Target, a large polyvalent protein associated domain-containing protein from an unclassified Halobacteriovorax: MKKSFTFASHNKAPERNIDSIKFEVKKYITRERKKKLPEGTDYWDFDCKIGADESVSEKIDLKEIGKNIDNLFTEGHSGFYLEILAKAAYKSNVKETTKKK

Starting antibody Fv: VH: EVQLQESGPSLVKPSQTLSLTCSVTGDPVESRIWSWIRKFPGNKLEYMGYIDGEGGTVYHPSLKSRISITRDTSKNQHYLQLSSVTTEDTATYYCANYGGLYWGEGTLVTVSA VL: DIVLTQSPATLSVTPGDSVSLSCRASQSIDKYLHWYQQKSHESPRLLIKYASTRISGIPSRFSGSGSGTDFTLSINSVETEDFGMYFCQQGLQPIKTFGGGTKLEIK

The predicted pose of the binder on its target:
Amino acid sequence: MKKSFTFASHNKAPERNIDSIKFEVKKYITRERKKKLPEGTDYWDFDCKIGADESVSEKIDLKEIGKNIDNLFTEGHSGFYLEILAKAAYKSNVKETTKKK
Amino acid sequence: EVQLQESGPSLVKPSQTLSLTCSVTGDPVESRIWSWIRKFPGNKLEYMGYIDGEGGTVYHPSLKSRISITRDTSKNQHYLQLSSVTTEDTATYYCANYGGLYWGEGTLVTVSA
Amino acid sequence: DIVLTQSPATLSVTPGDSVSLSCRASQSIDKYLHWYQQKSHESPRLLIKYASTRISGIPSRFSGSGSGTDFTLSINSVETEDFGMYFCQQGLQPIKTFGGGTKLEIK
């Protein structure tokens, strides 16, 4: 997902539009997690960026998306850019530390 | 840092149009959602309306026939116009961002003959 | 129209007391309630968003709770700078409404 959102809505308060946006993001992540994993990978991880627009977007953790959306709204921005890119990942770091000794 | 400042007349006669300016510094006026709020004598607050980043407006139903919120992106300002004022429109007028984090200092407008 | 009823209208306390301010909505507004403080000759200051989320820089003695129709702002151990007006505001509808306010004053 690479998408720009606006907070304003003709039909509802911007605060309610934020909840609709958060729901859309959650649905996207859920759908991506259900996709078949490539062989040799353990789970779907995500690279995320957020900012007032794409040119000032910065990396964030997936779990911080909601907080960052709320902060952008409270700061008064009219919208924001959100990037969520799925990547296949694995737990090799845990296995490496426990097996080498 | 975003800063807001209201300006305009402090005294308006009944039946005239009240016109106020909100000057925005720190961000383009079109990058945020801006609101007008007024505080009546007796500490009652009324949310008058807002203008969004695309220039769309939403107004309080009781004011819809008399209110106009506009902006000028070249001056980085947004404006409140309230027509056909009465003494009941006497209030301190604030501009603020929609989320309520940034407020102007407020300006007292008295409607008197 | 969503009407917000704040009680009490005035609350007289001594610094160090703990207090609770009530805001009741005429219909469910879920979590979409915000709290403001306004001291004499100042602009409103946002304290709490979405019923319980404290704004950055607001002292931890301020907390909010509730959902639906009944909401509470709590101030644990009131300080002298806390005296002033407190307003709740609903954020459910595009046009916001405010409660009538609670005045917190020194006893």
């Amino acid at each position: 997902m690479k998408k720009s959102f606006t907070f304003a809505s003709h039909n509802k308060a911007p605060e309610r539009n934020i909840d609709s946006i958060k729901f859309e993001v959650k649905k996207y992540i859920t759908r991506e997690r259900k996709k078949k994993l490539p062989e040799g990978t353990d789970y779907w991880d995500f690279d995320c960026k957020i900012g007032a627009d794409e040119s000032v977007s910065e990396k964030i953790d997936l779990k911080e998306i909601g907080k960052n959306i709320d902060n952008l709204f409270t700061e008064g921005h009219s919208g924001f850019y959100l990037e969520i890119l799925a990547k296949a990942a694995y737990k090799s770091n845990v296995k490496e530390t426990t097996k080498k000794k | 840092e975003v800063q807001l400042q209201e300006s305009g007349p402090s005294l308006v006669k009944p039946s005239q149009t009240l016109s106020l300016t909100c000057s925005v510094t720190g961000d383009p006026v079109e990058s945020r959602i801006w609101s007008w709020i007024r505080k009546f004598p007796g500490n009652k607050l009324e949310y008058m309306g807002y203008i969004d980043g695309e220039g769309g407006t939403v107004y309080h139903p009781s004011l819809k026939s008399r209110i106009s919120i506009t902006r000028d992106t070249s001056k980085n300002q947004h404006y409140l116009q309230l027509s056909s004022v009465t003494t009941e429109d006497t209030a301190t007028y604030y501009c603020a961002n929609y989320g309520g984090l940034y407020w102007g200092e407020g300006t007292l407008v008295t409607v008197s003959a | 129209d969503i009407v917000l009823t704040q009680s009490p209208a005035t609350l007289s306390v001594t610094p160090g007391d703990s207090v609770s301010l009530s805001c009741r909505a005429s219909q469910s507004i879920d979590k979409y309630l915000h709290w403001y403080q306004q001291k004499s000759h100042e602009s409103p200051r946002l304290l709490i968003k979405y019923a319980s989320t404290r704004i950055s820089g607001i002292p931890s003695r301020f907390s909010g709770s509730g959902s639906g129709t009944d909401f509470t702002l709590s101030i644990n151990s009131v300080e002298t700078e806390d005296f002033g007006m407190y307003f709740c505001q609903q954020g459910l509808q595009p046009i916001k409404t405010f409660g009538g306010g609670t005045k917190l004053e020194i006893k």

The site comprises the target's helical residues P14, E15, R16, I18, D19, D70 and F73 to E75, strand residue T6, and loop residues F7 to A13, D53 and G76 to S78. Antibody residues are marked heavy-chain or light-chain and numbered sequentially along each chain. All structures and outcomes here come from computation, not from experiment. Each step is compared with the parent, the best design so far.

Step 1. What does heavy-chain Y98R do in CDR-H3?

Result: The modelled interface rates about the same, and the parent stays. The tyrosine rests against target P14 and F73, but the variant cannot be placed reliably, so the arginine's contacts are unknown.

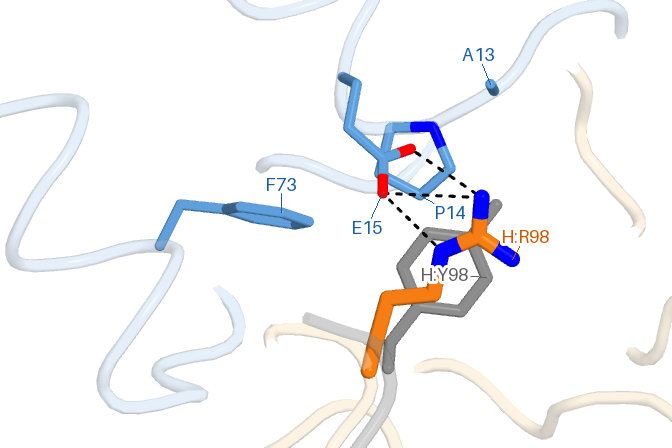
Heavy-chain Y98R near target P14, E15 and F73, with the old side chain gray, the new one orange and target residues blue. In every panel, a dashed line is a polar contact in that particular model; some don't hold up in repeat predictions, and the text doesn't count them.

Step 2. How do light-chain G91K and Q93V fare together in CDR-L3?

Result: The pair is computed to be unfavorable and is dropped. Both original residues graze target A13, and the glycine also grazes E15. With no dependable model of the variant, neither substitution can be singled out.

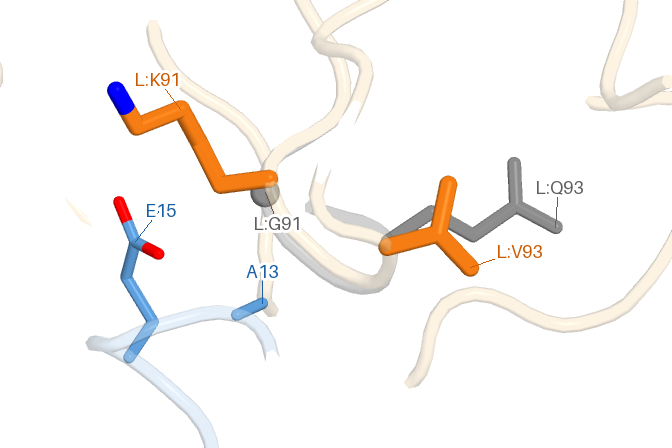
Light-chain G91K and Q93V beside target A13 and E15.

Step 3. What follows from light-chain L92D in CDR-L3?

Result: The variant is expected to be a stronger binder and becomes the parent. Leucine only packs against target R16, whereas aspartate forms a salt bridge with it. The charge pairing probably outweighs a lost hydrogen bond between light-chain K49 and target T74.

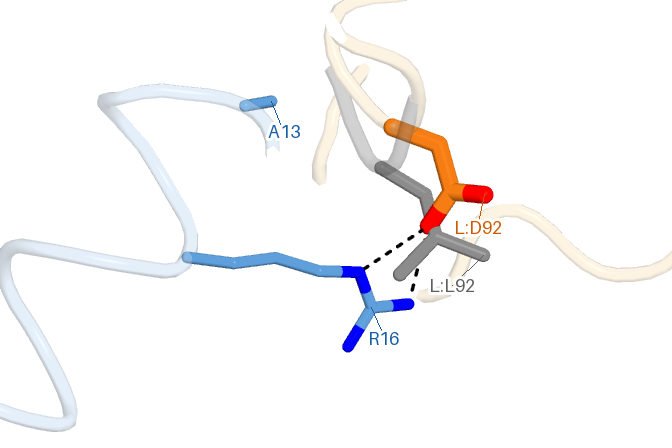
Light-chain L92D with target A13 and R16.

Step 4. Does heavy-chain Y98F, which removes a hydroxyl, matter?

Result: The modelled interface improves, and the substitution is kept. In this parent the tyrosine packs against target P14, while phenylalanine engages F73 as well, plausibly suiting these nonpolar neighbors.

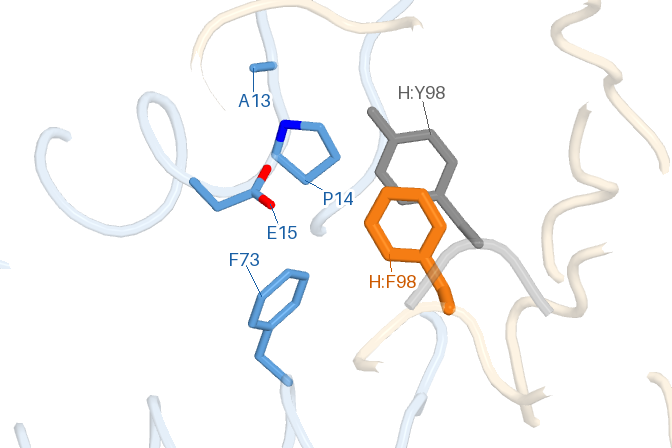
Heavy-chain Y98F with target P14, E15 and F73.

Step 5. What happens when heavy-chain S31R (CDR-H1), heavy-chain F98R and light-chain P94Q (CDR-L3) are combined?

Result: The set is computed to be favorable, and all three carry forward. Heavy-chain R31 keeps the backbone pairing with target S78 and adds a salt bridge to D53. Heavy-chain R98 preserves the packing against target P14 and F73 while pairing with the charge of E15. Light-chain Q94 lies against target K12 and A13, as proline does, and adds hydrogen bonds to the backbone of S9 and K12. Heavy-chain R32 loses a salt bridge to target E75. The new polar contacts may explain the gain, but the credit cannot be divided.

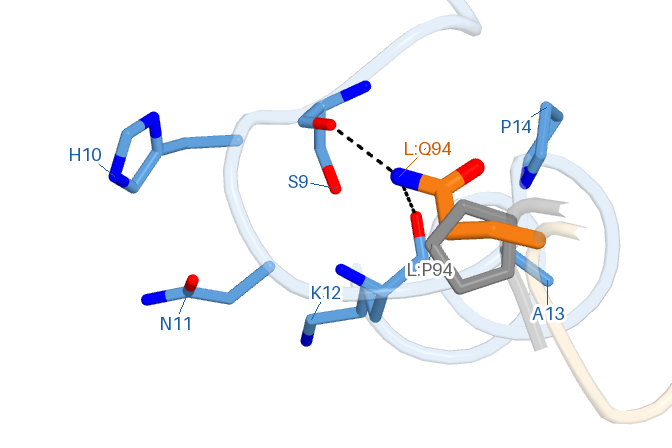
Light-chain P94Q alongside target S9 to P14.

Step 6. What is the effect of heavy-chain G99S in CDR-H3?

Result: A stronger binder is expected, so the serine stays. Glycine only skims target F73 and T74. Serine packs against both and hydrogen-bonds to the T74 backbone, apparently filling spare room, although heavy-chain N97 loses its bond to the target E75 backbone.

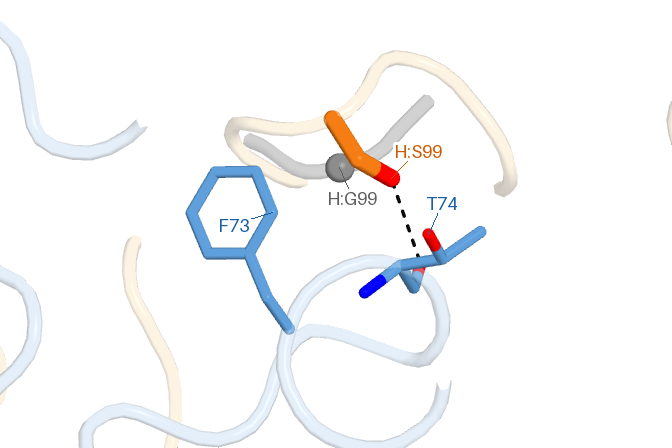
Heavy-chain G99S next to target F73 and T74.

Step 7. How does light-chain K31Y in CDR-L1 compare?

Result: Predicted binding is little changed, and the lysine remains. Its salt bridge to target D19 becomes a hydrogen bond from tyrosine, while light-chain D30 gains a salt bridge to target R16, which may compensate.

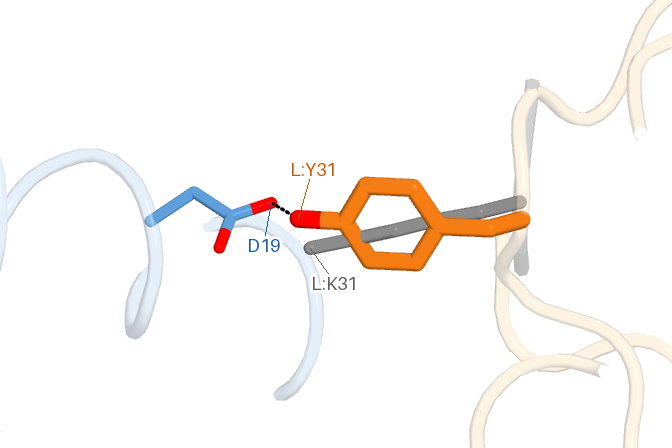
Light-chain K31Y with target D19.

Step 8. What comes of heavy-chain Y50E in CDR-H2?

Result: The modelled interface deteriorates sharply, and the substitution is discarded. Tyrosine lightly touches target S9 and P14, whereas glutamate holds no lasting contact. Heavy-chain I33 gains packing against target A8, but light-chain K96 loses its salt bridge to target E15. The added negative charge may disturb that pair.

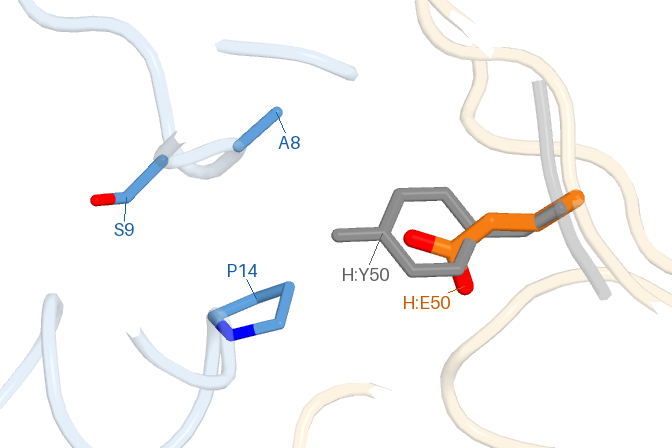
Heavy-chain Y50E near target A8, S9 and P14.

Step 9. What do light-chain G91I and D92G do together?

Result: They are computed to be roughly neutral and are not adopted. Isoleucine packs against target E15, which the original glycine hardly reaches, but the salt bridge to target R16 gives way to a backbone hydrogen bond. Gain and loss may cancel.

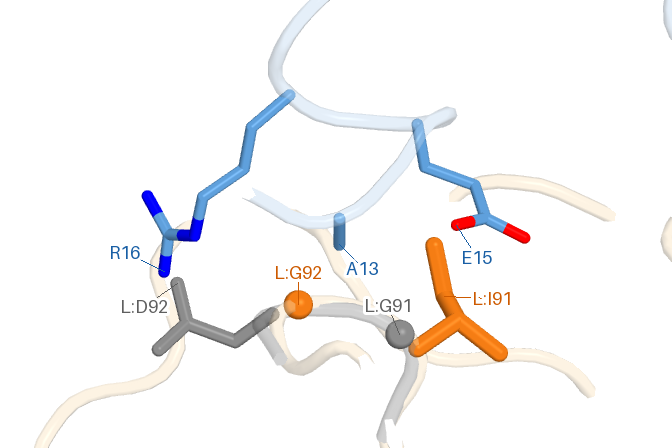
Light-chain G91I and D92G with target A13, E15 and R16.

Step 10. Does heavy-chain P28S in CDR-H1 make a difference?

Result: The modelled interface improves, giving a new parent. Neither residue steadily contacts the target, so the effect is presumably indirect, perhaps through a less constrained loop. Heavy-chain R32 shifts a hydrogen bond from the target E75 backbone to H77, and light-chain Q94 gains one to the target H10 backbone.

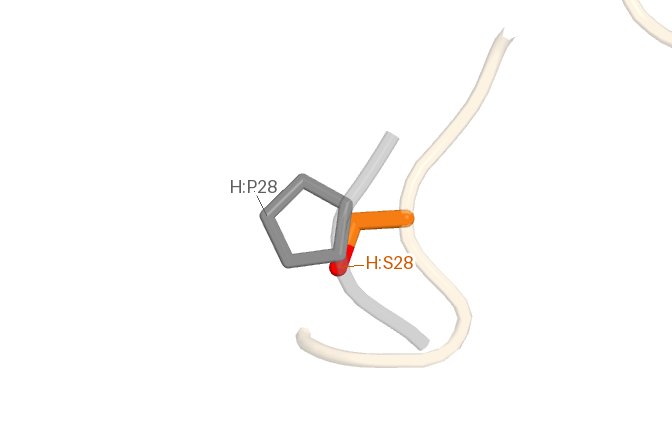
Heavy-chain P28S, with no target residue close enough to draw.

Step 11. How does the design respond to heavy-chain I33K in CDR-H1?

Result: It is expected to be a far weaker binder, so isoleucine is retained. That residue packs against target S78. A long, charged lysine may fit poorly there, but the variant's placement is too uncertain to tell.

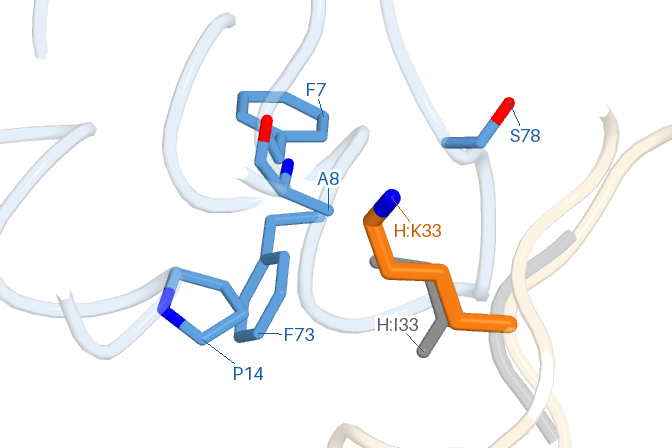
Heavy-chain I33K laid onto the parent's pose, among target F7, A8, P14, F73 and S78.

Step 12. What about light-chain Y50E in CDR-L2?

Result: The modelled interface holds about level, and the parent stands. Tyrosine's packing against target E15 disappears and glutamate finds no steady partner, suggesting that this contact contributes little.

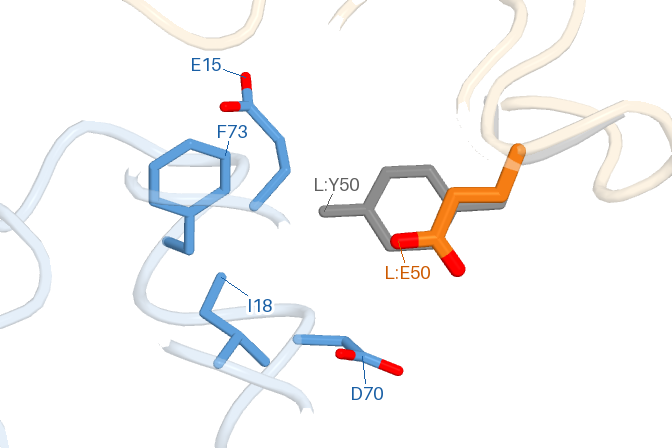
Light-chain Y50E near target E15, I18, D70 and F73.

Step 13. How do heavy-chain D27T (CDR-H1) and light-chain G91A fare?

Result: Together they are computed to be favorable, and both are kept. Alanine turns a glancing touch on target E15 into packing, while heavy-chain position 27 has no steady contact before or after. The added methyl is a plausible contributor, but its effect is not isolated.

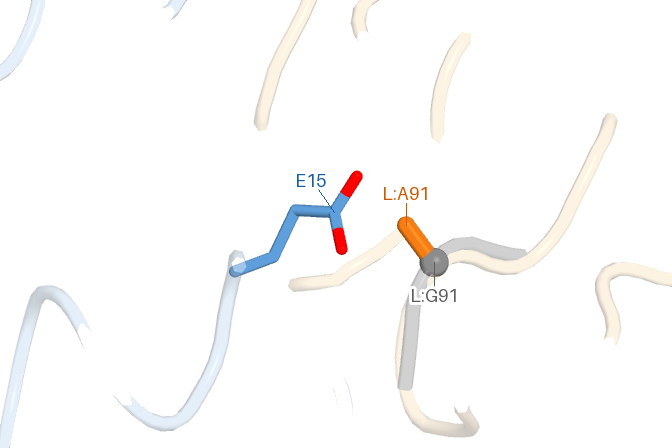
Light-chain G91A beside target E15.

Step 14. What does light-chain Q93P do in CDR-L3?

Result: A weaker binder is expected, and glutamine stays. Both residues merely brush target A13, so the contacts do not explain the decline.

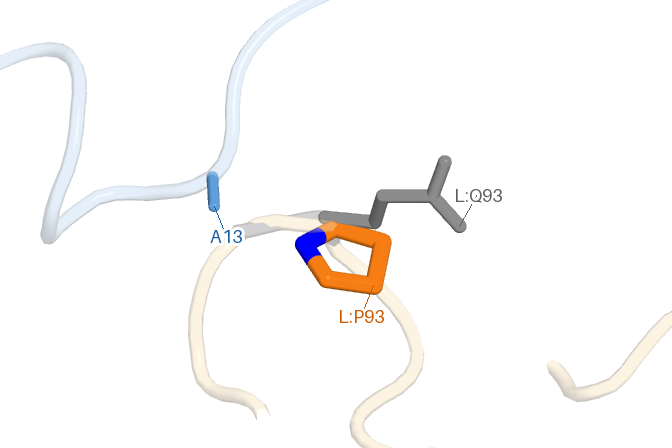
Light-chain Q93P beside target A13.

Step 15. What is the outcome of heavy-chain R98K with light-chain D92S?

Result: The modelled interface deteriorates, and neither is kept. Lysine reproduces arginine's contacts with target P14, F73 and E15. Serine offers target R16 only a backbone hydrogen bond, and light-chain Q94 loses its packing against target N11. The missing R16 salt bridge is a likely cause, though lysine may share responsibility.

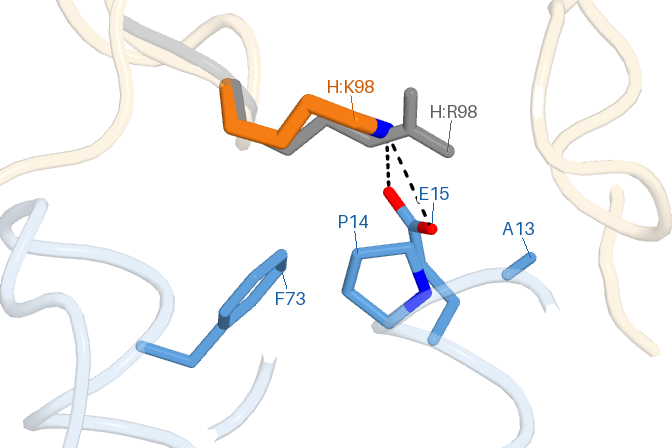
Heavy-chain R98K with target P14, E15 and F73.

The best design overall comes from step 13: VH: EVQLQESGPSLVKPSQTLSLTCSVTGTSVERRIWSWIRKFPGNKLEYMGYIDGEGGTVYHPSLKSRISITRDTSKNQHYLQLSSVTTEDTATYYCANRSGLYWGEGTLVTVSA VL: DIVLTQSPATLSVTPGDSVSLSCRASQSIDKYLHWYQQKSHESPRLLIKYASTRISGIPSRFSGSGSGTDFTLSINSVETEDFGMYFCQQADQQIKTFGGGTKLEIK

It carries heavy-chain D27T, P28S, S31R, Y98R and G99S with light-chain G91A, L92D and P94Q, and is expected to be a far stronger binder than the starting antibody.

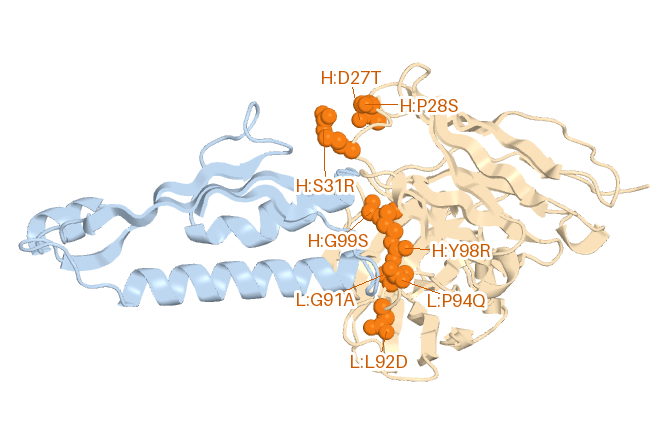
The final complex, with the target pale blue, the antibody pale orange and side chains that differ from the start as orange spheres.

The predictions favor complementary charges along the target's E15 to D19 stretch: heavy-chain R98 and light-chain K96 for E15, and an acidic light-chain residue 92 for R16. Target D19 pairs with light-chain Y32 and K31, where tyrosine also serves. Target P14 and F73 suit a heavy-chain residue 98 that packs against both. Small side chains fit at heavy-chain 99 and, less certainly, light-chain 91.

The models also favor hydrogen bonds to the target's backbone, from light-chain Q94 to S9 and H10, and from heavy-chain N97 and S99 to T74. Heavy-chain R31 and I33 pair backbone to backbone with target S78 and G76, respectively, though the salt bridge to target D53 is absent from the final model. Away from direct contact, serine is preferred to proline at heavy-chain 28.

The predictions argue most strongly against lysine at heavy-chain 33 and glutamate at heavy-chain 50, where isoleucine and tyrosine supply packing. They also disfavor proline at light-chain 93 and the light-chain G91K and Q93V pair, and no variant that gives up the light-chain D92 salt bridge to target R16 comes out ahead.